# Nanobody mutants against a Hydrogenophilaceae RNA-binding protein

The target is an RNA-binding protein from Hydrogenophilaceae.

Target sequence: MAALTIDSDQRRALRAQAHHLKPVVMIASKGLTPAVLAEIDRALTAHELIKIRVTGAERDIRAQYLETICDTLDCAPVQLLGNLLLVWRPNPEKRAETPRASRAKTADNNNAAAFVRRARRQALTKKRNHS

Starting nanobody, numbered sequentially: QWQLVESGGGLVQAGGSLRLSCTASGFTISDYMMGWYRQTAGNEREWVAFILIAGRIIYADSVKGRFTISRDNAKNTVYLQMNSLKPEDTAVYYCAALEYNDEDLSWGQGTPVTVSS

Predicted starting complex, target first:
């Protein structure tokens, strides 16, 4: 498995889109644990473009994290800026073209958007523990 | 009540293969991240491979392309197929169940794997 490749026009557009984003995942002293990688994967599925904050690591280690994340989770490295990593992975199931499919059927949302995200009419489906 | 039972470890020559199994009881493996750690003498445990709850599989760089993790939800069992084994893969292998919140739920007792040259 390998990181996604994006060209310079895509990279520039993604950086512009990310300007106002806040970090949604933090990498701390334990580093890239399975739990952190799972959190990043879930965030990529829900949002496609995310910022990751790294604390307590030098630039060489932060660059290594960016490379490892993208190789492991099949995402594109967009930017390393200070303590922030910017990564992108498209989610084909996150298609916006059918949000008005029907009123009775819009209750169902896709599987990875449960993060915090309900900005658009939030159809809801099922909850892990609550089910 | 919660239990992980590992099997399949042993002695094998370099270039050989082994298949580890981990059967869970007391909980449903599809509700957790299931995977494997290993520990060599004098070192901390390191993660090897995991199946995330959504089904994505992750591998440590040192085993990518050689190891394959899978699960059988009907048997509540996780497998680790280890091919092209190297002496550096010699370790005690532990099955683990984790939550997204970084809490270990359970560990198996470990199954030793020795790869001789």
């Amino acid at each position: 498995m390998a990181a996604l490749t994006i060209d310079s026009d895509q990279r520039r557009a993604l950086r512009a889109q990310a300007h106002h984003l806040k970090p949604v995942v933090m990498i701390a002293s334990k580093g890239l644990t399975p739990a952190v990688l799972a959190e990043i994967d879930r965030a990529l599925t829900a949002h496609e473009l995310i910022k990751i904050r790294v604390t307590g690591a030098e630039r060489d280690i932060r660059a290594q994290y960016l490379e490892t994340i993208c190789d492991t989770l099949d995402c594109a490295p967009v930017q390393l800026l200070g303590n922030l990593l910017l990564v992108w992975r498209p989610n084909p199931e996150k298609r916006a073209e059918t949000p008005r499919a029907s009123r009775a059927k819009t209750a169902d949302n896709n599987n990875a958007a449960a993060f915090v995200r309900r900005a658009r009419r939030q159809a809801l489906t099922k909850k892990r523990n609550h089910s | 009540q919660w239990q992980l039972v590992e099997s399949g470890g042993g002695l094998v020559q370099a270039g050989g293969s082994l298949r580890l199994s981990c059967t869970a009881s007391g909980f449903t493996i599809s509700d957790y991240m299931m995977g494997w750690y290993r520990q060599t003498a004098g070192n901390e445990r390191e993660w090897v491979a995991f199946i995330l709850i959504a089904g994505r599989i992750i591998y440590a760089d040192s085993v990518k392309g050689r190891f394959t993790i899978s699960r059988d939800n009907a048997k509540n069992t996780v497998y680790l197929q280890m091919n092209s084994l190297k002496p550096e893969d010699t370790a005690v292998y532990y099955c683990a169940a984790l939550e997204y919140n970084d809490e270990d739920l359970s560990w198996g007792q470990g199954t030793p794997v020795t790869v001789s040259s």

All structures and binding effects here are computed predictions, not measurements.

## CDR3 and its surroundings

The first mutant carries D102L in the nanobody's CDR3, where D102 forms a salt bridge with target K30 and rests against target A35. The swap appears inconsequential for predicted binding, so the starting design remains the reference, the best so far. The pose shifts and L102 finds no stable partner, suggesting that this salt bridge is dispensable.

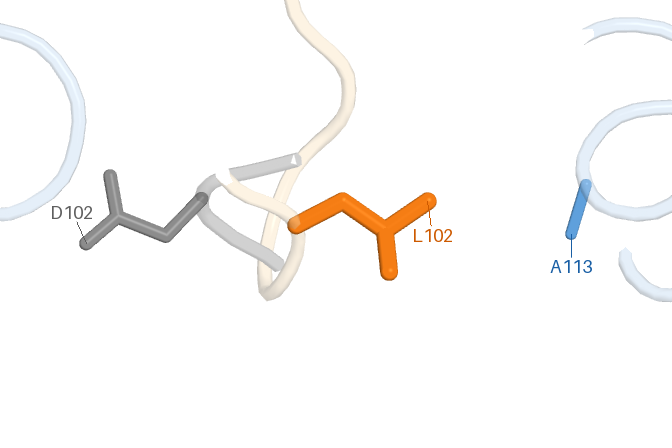
D102L near target A113, with the old side chain gray, the new one orange and the target blue. These views use one predicted model apiece and draw its polar contacts as dashes; the text follows the consensus of the predictions, so the two can differ.

Y100G removes a CDR3 ring that lies against target A38 and R42. Against the reference, it likely wins on predicted binding and becomes the new reference. G100 only grazes target A35 and R42 in a shifted pose. With less bulk and more backbone freedom, the loop may let the nanobody settle more comfortably.

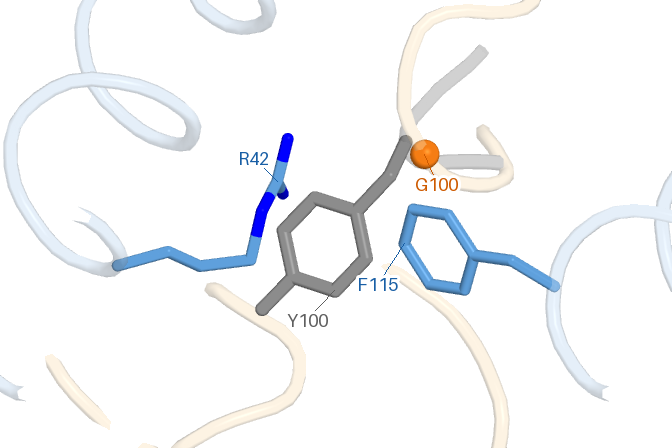
Y100G with target R42 and F115.

L98P replaces a CDR3 leucine that brushes target P34. Compared with the reference, it is predicted to reduce affinity sharply. No reliable pose emerges. Proline restricts the backbone and lacks an amide hydrogen, so it may distort the base of the loop.

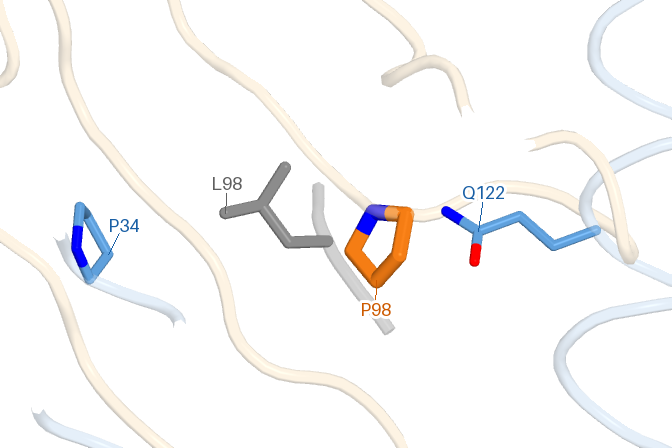
L98P with target P34 and Q122.

The next mutant combines L98R, E99A, G100Y and E103D. Binder L98 lightly touches target P34, E99 target R118, and G100 target A35 and R42, while E103 forms a salt bridge with target K30. Where these swaps are made, modelled affinity slips. The pose moves, R98 grazes target A35, A99 and D103 hold no contacts, and Y100 returns to target A38 and R42. Restoring tyrosine plausibly undoes the earlier gain, though the other swaps may contribute.

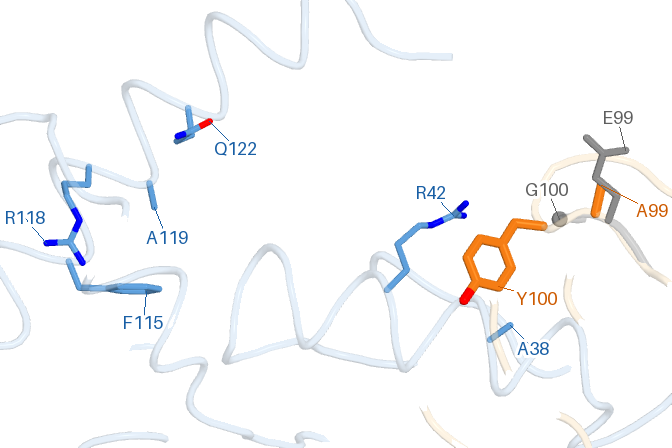
G100Y and E99A with target A38, R42, F115 and R118.

M33F in CDR1 comes with L98Q, D102Y and E103W. Binder M33 sits against target P34 and A38, L98 brushes target P34, D102 now has no stable partner, and E103 pairs with target K30. The computed verdict is greatly reduced binding, with no dependable pose. Three new aromatic side chains may crowd the interface, but none can be blamed individually.

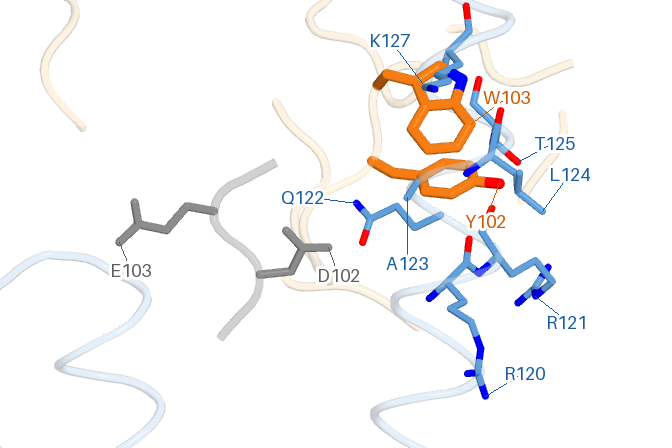
D102Y and E103W with target R120 through T125 and K127.

D104R reverses the charge of a CDR3 residue that skims target K126. The swap appears to make little difference to predicted binding and is not kept. The pose shifts and R104 engages nothing consistently, so the original attraction probably matters little.

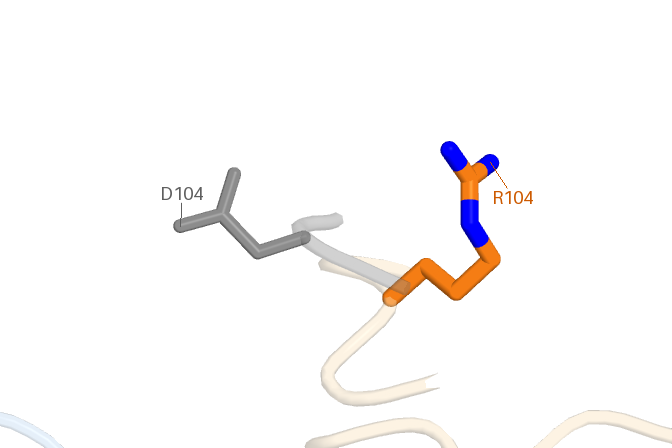
D104R, with no target residue close enough to show.

## CDR2 and CDR1

I57L reshapes a CDR2 side chain in marginal contact with target M1. Against the reference, it likely ties on predicted binding and is set aside. L57 has no lasting contact, while the altered pose brings binder E99 against target R117. Either hydrophobic isomer seems acceptable at this peripheral position.

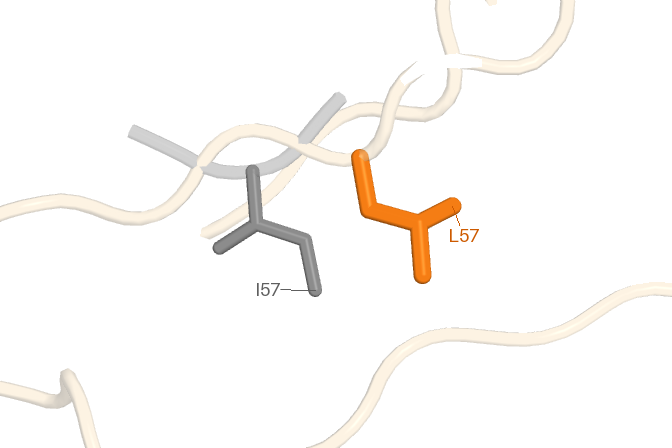
I57L, with no target residue close enough to show.

Another mutant joins D31Y and Y32D in CDR1 to F50D and R56K in CDR2. Binder D31 has no regular partner, Y32 grazes target R121, and F50 lies against target P34. Binder R56 forms salt bridges with target D41 and D74 and leans on target L73, close to the like charge of target R89. Compared with the reference, this set is predicted to weaken affinity severely, and the complex cannot be placed reliably. Aspartate is a poor partner for a nonpolar proline ring, and lysine may not span two carboxylates as arginine does, although neither effect is isolated.

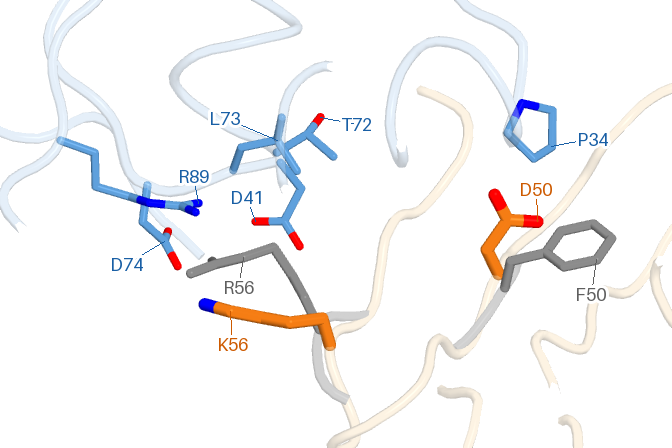
R56K and F50D with target P34, D41, L73, D74 and R89.

## The CDR1 and CDR3 rim

D31G, Y32F, E99D and D104E all alter the rim. Binder D31 lacks a stable contact, while Y32, E99 and D104 skim target R121, R118 and K126, respectively. With these swaps, computed affinity is roughly preserved, and the reference stands. The pose shifts and none of the new residues holds a contact, suggesting that these touches on the target's basic tail add little.

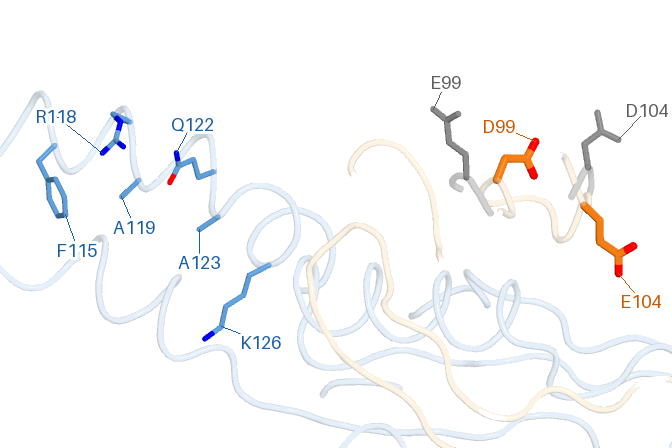
E99D and D104E with target R118, Q122 and K126.

E99A alone removes the carboxylate that brushes target R118. The predicted verdict is essentially unchanged binding, and the swap is dropped. A99 has no stable partner, and the shifted pose loses the salt bridge from binder E103 to target K30. That bridge therefore also looks optional.

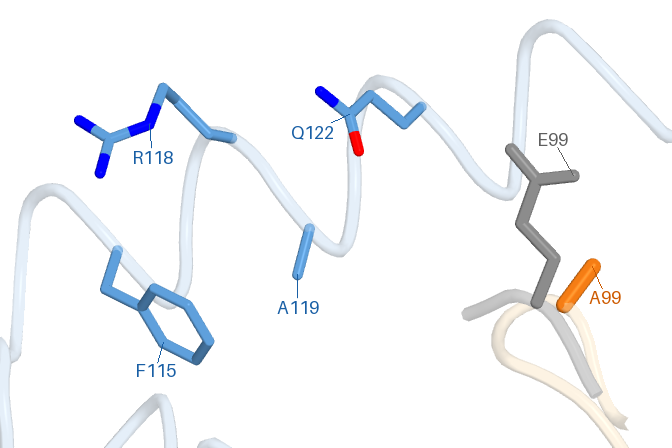
E99A with target F115, R118, A119 and Q122.

N101W enlarges a CDR3 residue that lightly touches target A35 and R42. The swap appears detrimental to modelled binding. The pose changes and W101 makes no lasting contact, so its bulky ring may hinder the loop without offering any packing in return.

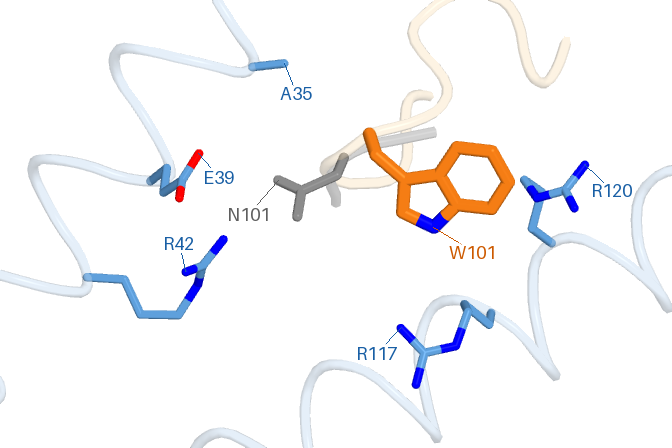
N101W with target A35, E39, R42, R117 and R120.

The next mutant carries M33H, I57L, N101G and D102T. Binder M33 rests on target P34 and A38, I57 grazes target M1, N101 skims target A35 and R42, and D102 is unengaged. Against the reference, the combination likely wins on computed binding, and all four swaps are carried forward.

In the adjusted pose, H33 stays against target A38, T102 brushes target A35, and L57 and G101 have no stable contacts. Binder L98 now presses against target P34, while E103 loses its bridge to target K30. A more flexible CDR3 may allow this closer nonpolar fit, but no single swap can take the credit.

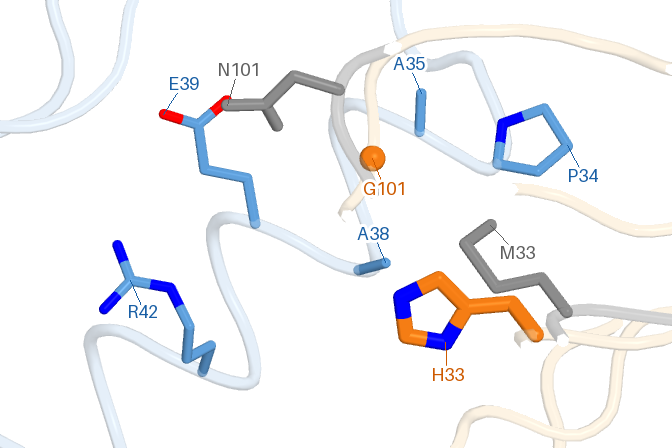
M33H and N101G with target P34, A35, A38, E39 and R42.

## The CDR2 face and the CDR3 flank

F50N, L52F and R56P in CDR2 come with D104I in CDR3. Binder F50 covers target P34, L52 meets target A38 and D41, R56 bridges target D41 and D74 beside target L73, and D104 is unengaged. Compared with the reference, the mutant is predicted to lose much of its affinity. It has no trustworthy pose. Proline cannot supply the salt bridges and asparagine lacks the aromatic surface, so either loss could contribute.

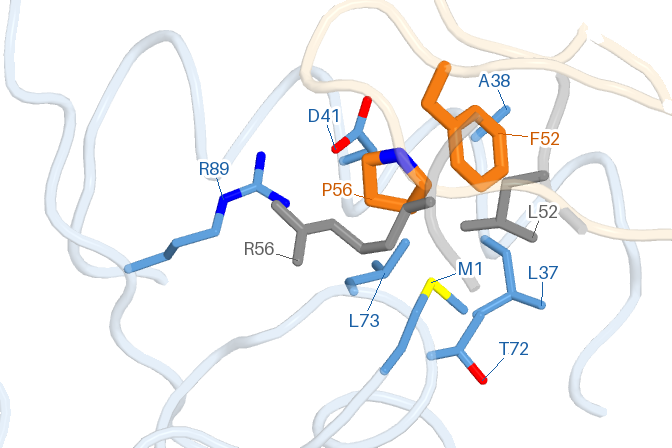
R56P and L52F with target L37, A38, D41, L73 and R89.

L52F is next combined with Y32I, E99D and S106R. Binder L52 lies against target A38 and D41 and E99 against target A123, while Y32 and S106 have no regular partners. With these swaps, expected affinity holds about level, and the reference is unchanged.

The pose shifts, F52 keeps leucine's contacts and adds target L37, and the other new residues hold none. Binder R56 gains packing against target D41, but E103 approaches the like charge of target E39. Gains and costs may cancel, and the tie suggests that F52 alone does not explain the preceding loss.

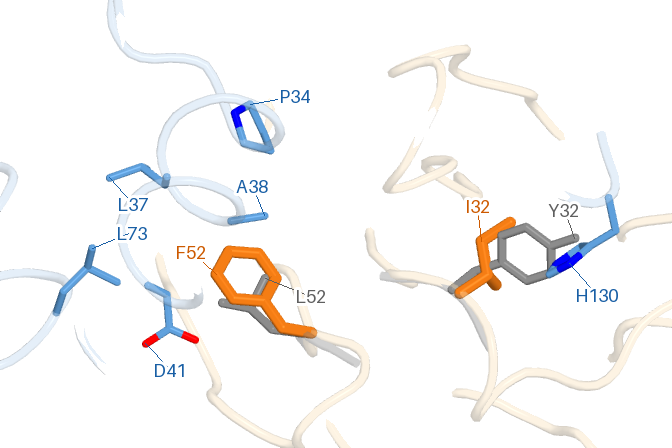
L52F and Y32I with target P34, L37, A38, D41, L73 and H130.

L52A and R56G are paired with G101R and T102V. Binder L52 contacts target A38 and D41, R56 engages target D41, L73 and D74, G101 is unengaged, and T102 grazes target A35. The modelled verdict is far weaker binding, without a reliable pose. Stripping back the CDR2 side chains plausibly removes key packing and charge pairing. Every mutant that replaces R56 fares much worse, though always with other swaps present.

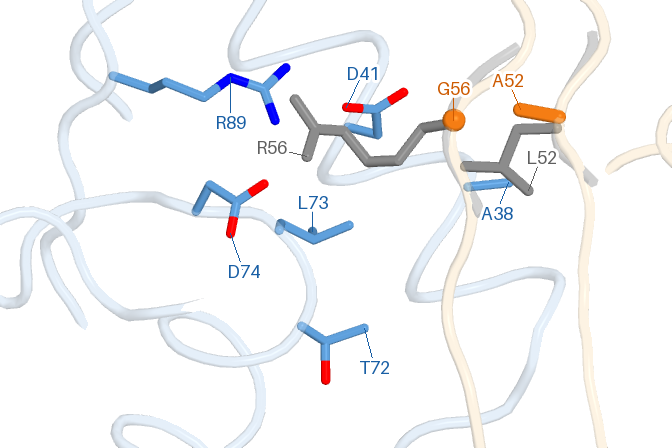
R56G and L52A with target A38, D41, L73, D74 and R89.

S106T adds a methyl group at the end of CDR3, where serine has no stable target contact. The swap appears beneficial to predicted binding and joins the reference. The pose shifts, but T106 has no stable partner either, so the contacts do not explain the gain.

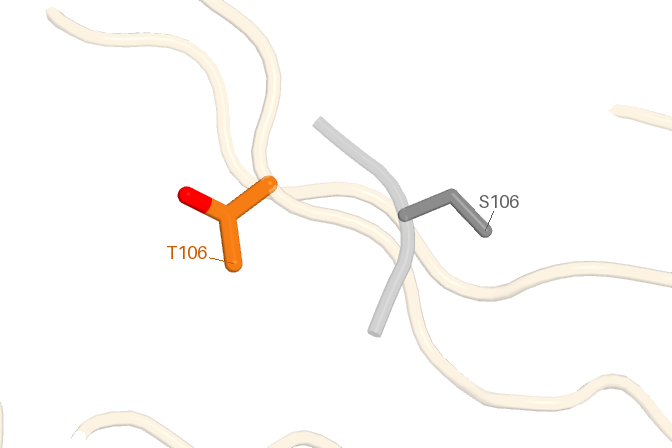
S106T, with no target residue close enough to show.

## The whole interface

The best design carries M33H, I57L, Y100G, N101G, D102T and S106T. It is predicted to bind far better than the start, with a confidently modelled interface.

Final sequence: QWQLVESGGGLVQAGGSLRLSCTASGFTISDYHMGWYRQTAGNEREWVAFILIAGRLIYADSVKGRFTISRDNAKNTVYLQMNSLKPEDTAVYYCAALEGGTEDLTWGQGTPVTVSS

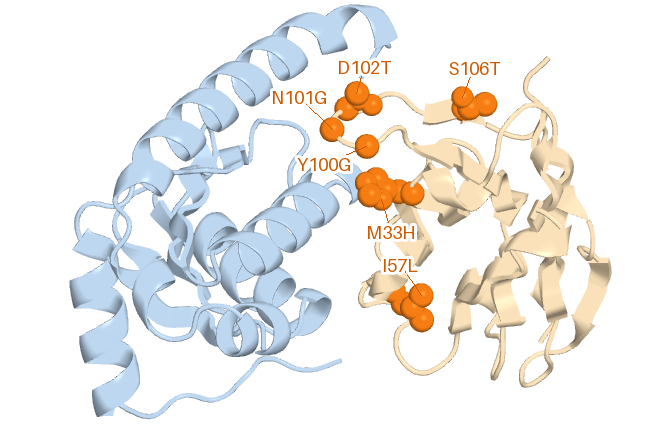
The final complex, with the target pale blue, the binder pale orange and side chains that differ from the start as orange spheres.

The predictions favor a largely nonpolar surface over the target helix bearing P34, A35, L37 and A38. Binder aromatics Y37, W47 and F50 surround target P34 together with L98, and framework W47 also hydrogen-bonds to the backbone of target L32. Binder H33 and L52 cover target A38, with phenylalanine apparently tolerated at 52, and I58 meets target L37 and T72. Arginine is favored at binder position 56, where it pairs with target D41 and D74 despite nearby target R89.

In CDR3, the predictions favor small residues at 100 to 102 and threonine at 106. Binder E103 ends up hydrogen-bonded to target T33 and resting on target A35, while charge pairing with target K30 or the basic tail seems optional. The predictions argue against proline at 98, bulky aromatics at 100 or 101, and combinations that strip away the F50 ring or the R56 salt bridges.